Substitutions in a nanobody against a bacterial protein

The target is a bacterial Tetracyclin repressor-like C-terminal domain-containing protein.

Target sequence: MNGVAFESEILERLLEKDSRYPEKAYVFLLLSLQRVIGRLPKPRHVRGTELALGCRDLALELYGPMARTVLEHWGIRETSAFGDLVFNLLEVGVLSKSEEDARADFDAVFDFAEVFERAARRRHPA

Starting nanobody, numbered sequentially rather than by an antibody scheme: QVKLQQSGGGLVQPGGSLRLSCAASESVSNILDMGWYRQAPGNQRELVATIILGALLIYADSVKGRFTISRDNAKNTVYLQMNNLEPGDTAVYYCNLRAYDSEGDRNDYWGQGTQVTVSS

Modelled complex:
């Protein structure tokens, strides 16, 4: 994620409200969201499960066998962490919430061990 | 219909500075990104700097530390401050805004282009 940074006032608000996640976690989440939106055949609101799967895919593309290690370094150990990041971004006004969105949509979307251990053996079928 | 009006640019010596501006004709909701691309003769248009989802700043490796992108939400305007300019920065600079309209259609707006020339 070269040359990517948050605007400083927004970052200060995020870190003040929640110390669990560093700047890079939020950068990664928003890049994942932008990628998911950009690949939609018709633009629409992205659901929490879709975003979580998008985060899985981007982590594998960027970090390959190291994807789990990188995410866990940022405090992201399970898919509910993506929900924490999203709802923090909603509170500071970076993202807009759909009425269909719930924090629970991010619970247990996929298992980190299954996905990232399989990727360490490497095959990623299209 | 949103229109992007660019200003700034021109001729400058190496080491000099320029500031580009890009103003949208009206407020735009649902912005994906807004920023700057450049194109030198014979080359592909390349990203220079952009603001993603109103919050993330991205810079091309070649301009990091020298260029600064910023936004004035009250004026619907994005700026590119270009410092320590090099001959390799010579190009036509284009403002770009991508957003979804109220019908969910993706719209990709480009400014008219501004020539920046860096030569001794």
């Amino acid at each position: 994620m070269n040359g990517v940074a948050f605007e400083s006032e927004i970052l200060e608000r995020l870190l003040e409200k929640d110390s669990r996640y560093p700047e890079k976690a939020y950068v990664f989440l928003l890049l994942s969201l932008q990628r998911v939106i950009g690949r939609l055949p018709k633009p629409r609101h992205v659901r929490g499960t879709e975003l979580a799967l998008g985060c899985r895919d981007l982590a594998l593309e960027l970090y390959g066998p190291m994807a789990r290690t990188v995410l866990e370094h940022w405090g992201i150990r399970e898919t509910s962490a993506f929900g924490d990041l999203v709802f923090n971004l909603l509170e500071v006004g970076v993202l807009s919430k759909s009425e269909e969105d719930a924090r629970a949509d991010f619970d247990a979307v996929f298992d980190f061990a299954e996905v990232f251990e399989r990727a360490a053996r490497r095959r990623h079928p299209a | 219909q949103v229109k992007l009006q660019q200003s700034g640019g021109g001729l400058v010596q190496p080491g000099g500075s320029l500031r580009l501006s890009c103003a949208a004709s009206e407020s735009v909701s649902n912005i994906l990104d807004m920023g700057w691309y450049r194109q030198a003769p014979g080359n592909q248009r390349e990203l220079v700097a952009t603001i993603i989802l109103g919050a993330l700043l991205i810079y091309a490796d070649s301009v990091k530390g020298r260029f600064t992108i910023s936004r004035d939400n009250a004026k619907n305007t994005v700026y590119l401050q270009m410092n320590n300019l090099e001959p390799g920065d010579t190009a036509v600079y284009y403002c770009n805004l991508r957003a979804y309209d109220s019908e969910g259609d993706r719209n990709d707006y480009w400014g008219q282009g501004t020539q920046v020339t860096v030569s001794s």

Every structure and outcome here is a computed prediction, not a laboratory measurement.

Problem: What does I58E, in the nanobody's CDR2 loop, do to the starting design?

Solution: Computed binding stays about level, so the starting design remains the parent, the best design so far. Glutamate rests against target V4 as isoleucine does, while binder D33 loses its hydrogen bond to target Q34.

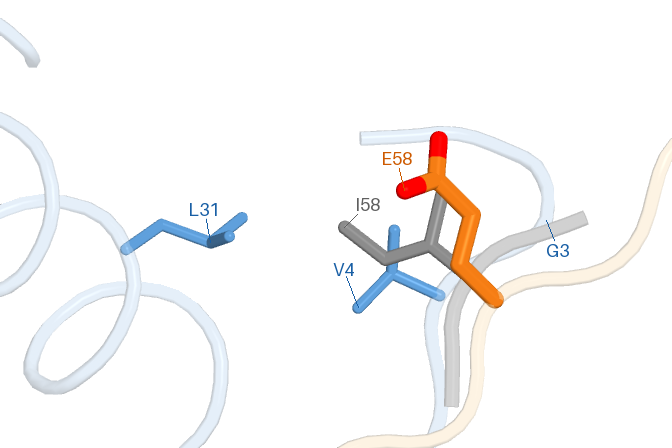
I58E near target G3, V4 and L31, with the old side chain gray, the new one orange and target residues blue. Dashes in these pictures mark polar contacts in a single prediction; the text follows the consensus of the predictions, so the two can differ.

Problem: How does L56T, also in CDR2, fare?

Solution: Computed binding goes down sharply. Binder L56 sits in a hydrophobic patch formed by target strand residues V4 and F6 and helix residues V27, L30 and L31. The variant has no reliable pose, perhaps because threonine is too short and polar for that patch.

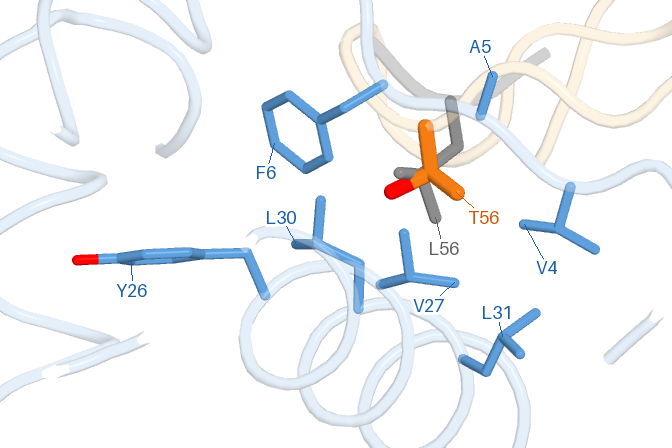
L56T among target V4, F6, V27, L30 and L31.

Problem: What follows from Y100F+N107Y in CDR3?

Solution: The pair is predicted to be helpful and becomes the parent. Without the hydroxyl, binder F100 gives up a hydrogen bond to the backbone of target I37, but still lies against I37 and P43 and adds R44. Binder position 107 has no steady contact before or after. Elsewhere, binder R106 reaches target P43, while binder D33 and Y59 lose hydrogen bonds to target Q34 and G3, respectively. Neither substitution can be credited alone.

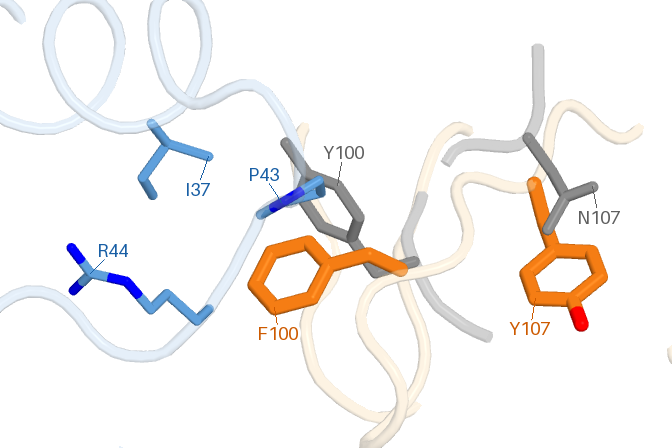
Y100F+N107Y with target I37, P43 and R44.

Problem: How does this parent respond to L56S?

Solution: The substitution is predicted to be very harmful, and the complex cannot be placed with confidence. Small, polar serine probably leaves bare much of the hydrophobic target surface that leucine covers.

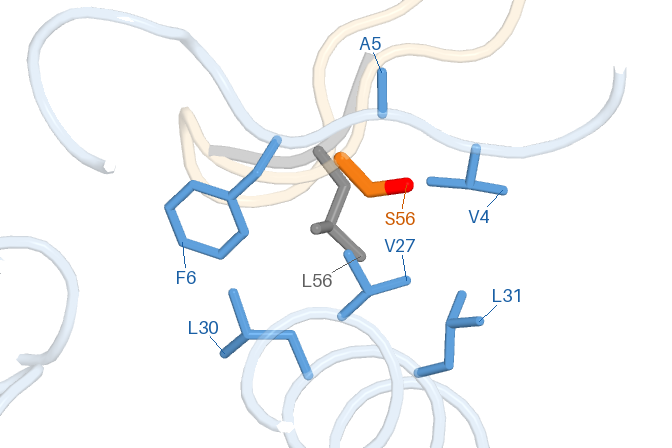
L56S laid onto the parent's pose, near target V4, F6, V27, L30 and L31.

Problem: What does L56T do with Y100F+N107Y in place?

Solution: Computed binding goes down. Threonine keeps target V27, L30 and L31 but loses V4 and F6, suggesting that it cannot span the gap between helix and strand. Binder D33 regains its hydrogen bond to target Q34, and binder L57 settles against target A5 and F6, without making up the difference.

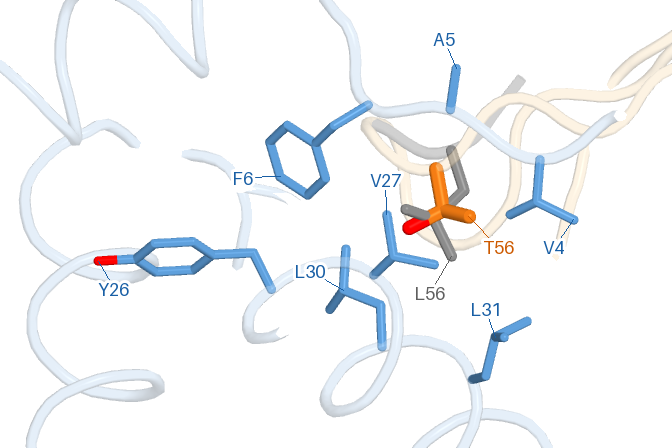
L56T beside target V4, F6, V27, L30 and L31.

Problem: What is the effect of L56I+F100L?

Solution: Computed binding drops steeply, and no dependable pose emerges. The pair reshapes the side chain in the target's hydrophobic patch and removes the ring beside target I37, P43 and R44. This round cannot separate the two effects.

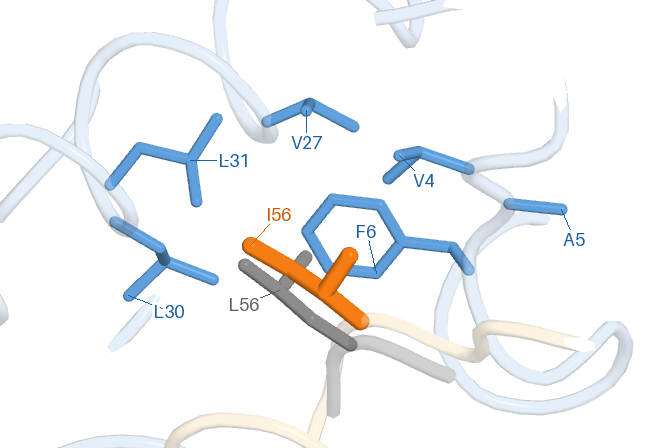
The L56I part of the pair, with target V4, F6, V27, L30 and L31.

Problem: What happens with L53V in CDR2?

Solution: It is predicted to be strongly harmful. Binder L53 lies along target helix residues L30, L33 and Q34, whereas valine, probably for lack of reach, meets only L30. Binder F100 also loses target R44, although binder Y59 recovers its backbone hydrogen bond with target G3.

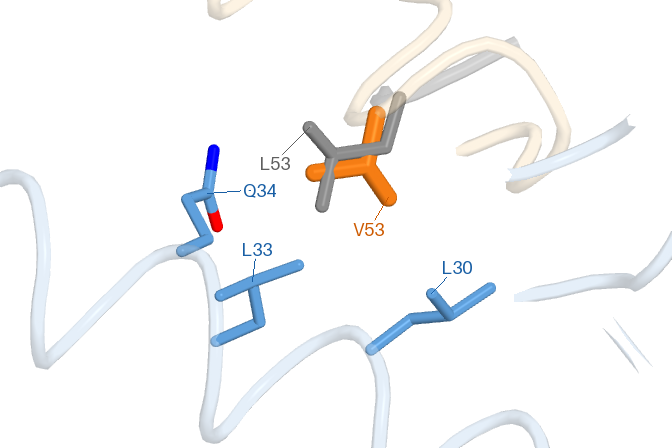
L53V next to target L30, L33 and Q34.

Problem: How does D105L in CDR3 turn out?

Solution: Computed binding falls a long way, leaving no trustworthy pose. Binder D105 only grazes target K42 in the parent. Losing a negative charge near that lysine may matter, but so light a contact does not explain the size of the fall.

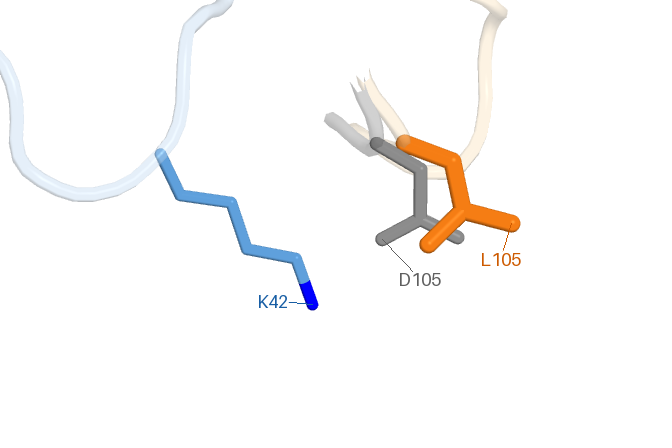
D105L laid onto the parent's pose, beside target K42.

Problem: And R106V, one position along?

Solution: Computed binding goes up, and R106V is carried forward. Arginine hydrogen bonds to the backbone of target I37 and L40 and leans on P43. Valine keeps only P43, and binder L32 also eases away from target I37. A compact nonpolar side chain may suit the proline ring, though the contacts alone do not account for the gain.

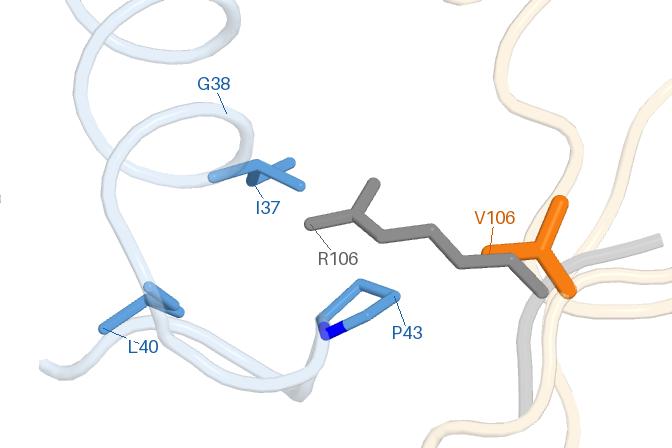
R106V with target I37, G38, L40 and P43.

Problem: What does L32I, in CDR1, do to the new parent?

Solution: It is predicted to be very harmful. Binder L32 now only brushes target I37, and the variant has no reliable pose, so contacts offer little explanation. Isoleucine branches closer to the backbone and might disturb the loop's shape.

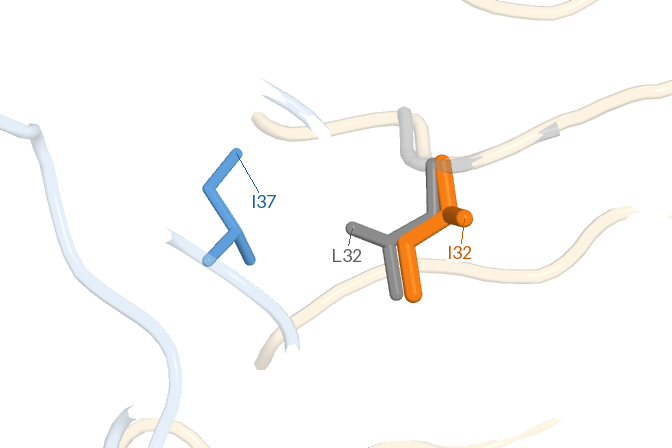
L32I laid onto the parent's pose, near target I37.

Problem: How does I58E fare on this parent?

Solution: Here it is predicted to be helpful, and it joins the parent. Both side chains contact target V4, glutamate presumably through its nonpolar stem. The contacts do not show why a substitution that was neutral at the start now helps, but its value appears to depend on the rest of the binder.

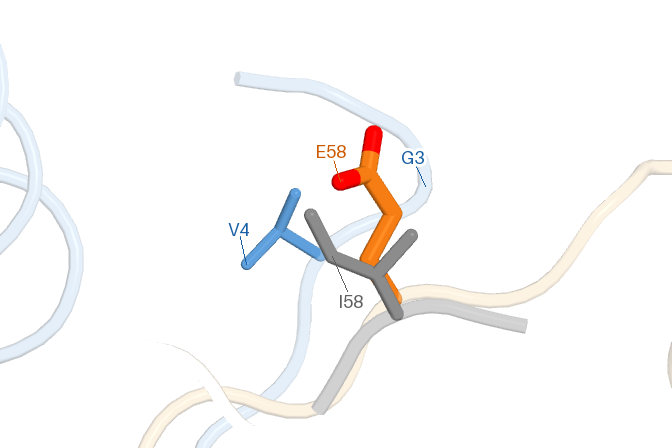
I58E beside target G3 and V4.

Problem: What does L56I do on its own?

Solution: Computed binding goes down. Isoleucine holds target V4, L30 and L31 but misses F6 and V27, and a new contact between binder K64 and target G3 does not compensate. Since isoleucine matches leucine in size and is also hydrophobic, the patch seems to select for shape as well.

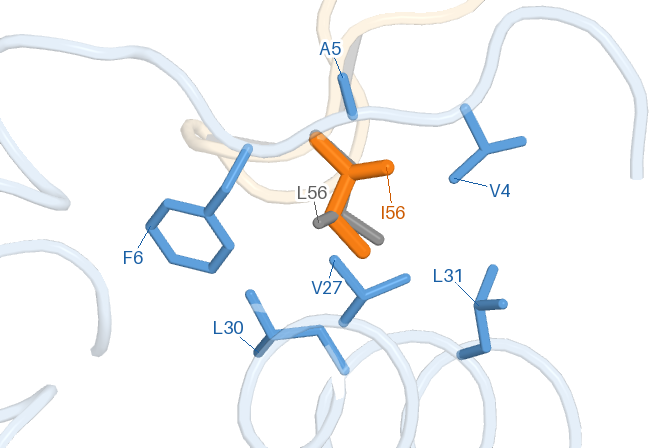
L56I among target V4, F6, V27, L30 and L31.

Problem: What about the same exchange nearby, L53I?

Solution: This too is predicted to be harmful. In this parent, binder L53 sits against target L33 and Q34, while isoleucine only skims those residues and L30, V94 and L95. Together with L53V, this suggests that branching near the backbone fits poorly against the target helix.

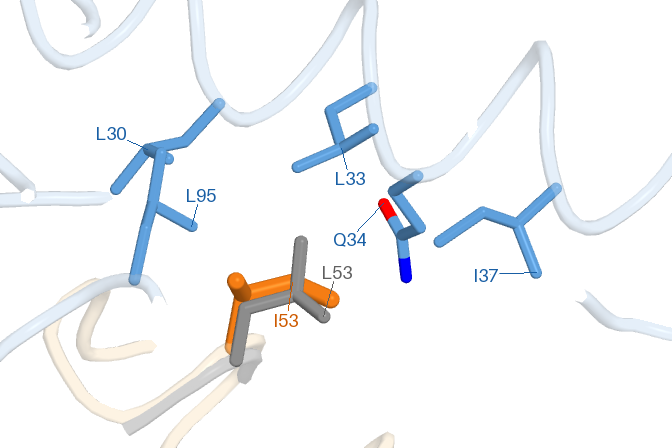
L53I with target L30, L33, Q34, I37 and L95.

Problem: What comes of L56S+F100H?

Solution: Computed binding plunges, and the pose is uncertain. Serine removes leucine's hydrophobic bulk, while histidine replaces the ring on target P43 and R44 with a smaller, more polar one. L56S alone is very harmful on an earlier parent, so histidine's share is unknown.

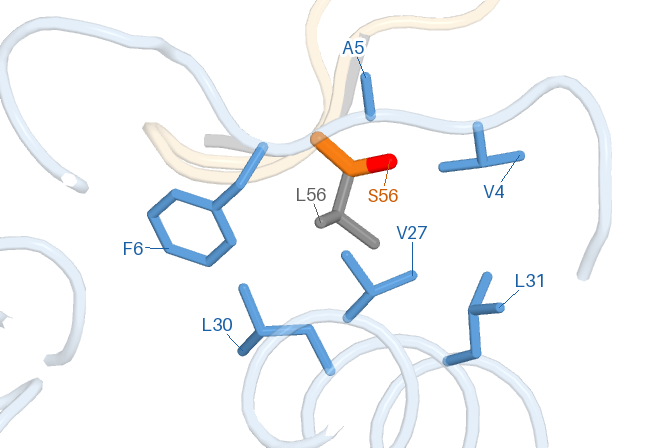
The L56S part of the pair laid onto the parent's pose, near target V4, F6, V27, L30 and L31.

Problem: How does the parent take F100I?

Solution: The substitution is predicted to be severely harmful. Phenylalanine lies against target P43 and R44, but isoleucine loses both and makes only faint contact with I37. Binder L32 returns to target I37 without rescuing the design. A flat aromatic ring likely suits this target loop, as such rings often stack on proline and arginine.

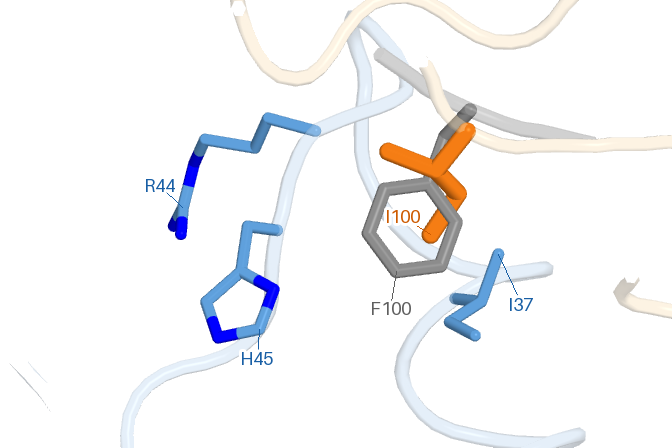
F100I with the parent laid onto the variant's pose, near target I37, R44 and H45.

Problem: What does Y59N in CDR2 change?

Solution: It is predicted to be harmless but brings no gain, so the parent is kept. Binder Y59 has just a glancing contact with target G3 and asparagine has no steady one, so there is probably little to lose.

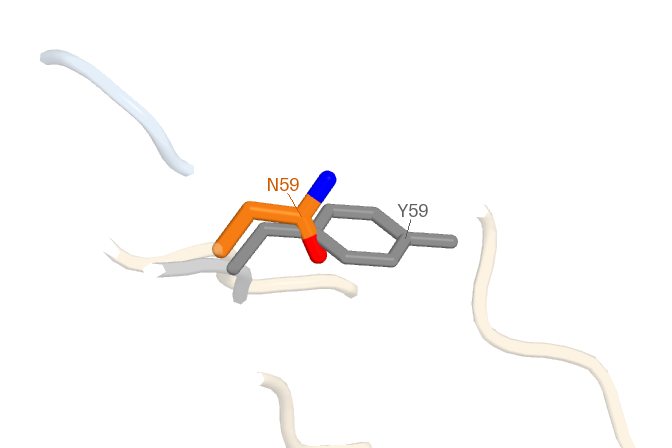
Y59N, with no target residue close enough to be drawn.

The best design overall carries I58E+Y100F+R106V+N107Y. Its computed binding is far above that of the starting nanobody, and its interface is predicted with confidence.

Final sequence: QVKLQQSGGGLVQPGGSLRLSCAASESVSNILDMGWYRQAPGNQRELVATIILGALLEYADSVKGRFTISRDNAKNTVYLQMNNLEPGDTAVYYCNLRAFDSEGDVYDYWGQGTQVTVSS

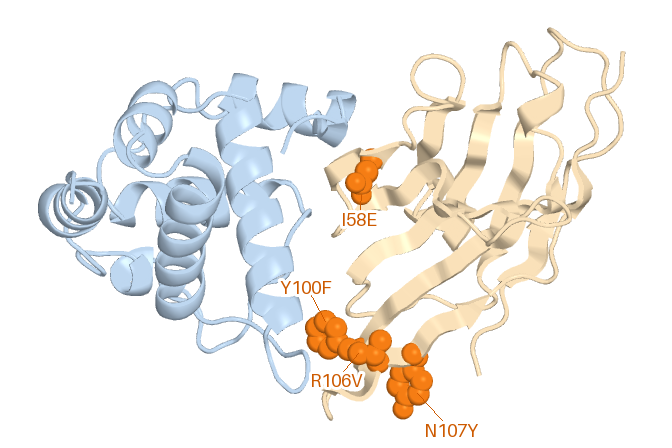
The final complex, with the target pale blue, the binder pale orange and side chains that differ from the start as orange spheres.

The predictions favor a binder whose CDR2 covers the target's hydrophobic patch while pairing with its backbone. Leucine is preferred at binder position 56, spanning target V4, F6, V27, L30 and L31, and at binder position 53, against target L33 and Q34. Binder A55 and L57 form backbone hydrogen bonds with target E7 and A5, respectively. Binder A55 also meets target F6 and V94, and binder I52 meets target Q34, though alternatives at these supporting positions are untested. Glutamate at binder position 58, beside target V4, is favored once the CDR3 substitutions are present.

In CDR3, the predictions favor an aromatic F100 on target P43 and R44, a compact V106 on target P43, and an acidic D105, which forms a salt bridge with target K42 in the final model. Binder Y107 is retained, but its own contribution is unknown. The predictions argue against small polar residues at binder position 56, beta-branched residues at 32, 53, 56 or 100, and leucine at 105. Against this target, side-chain shape appears to matter as well as hydrophobicity, and a light contact does not always mean that a position is free to change.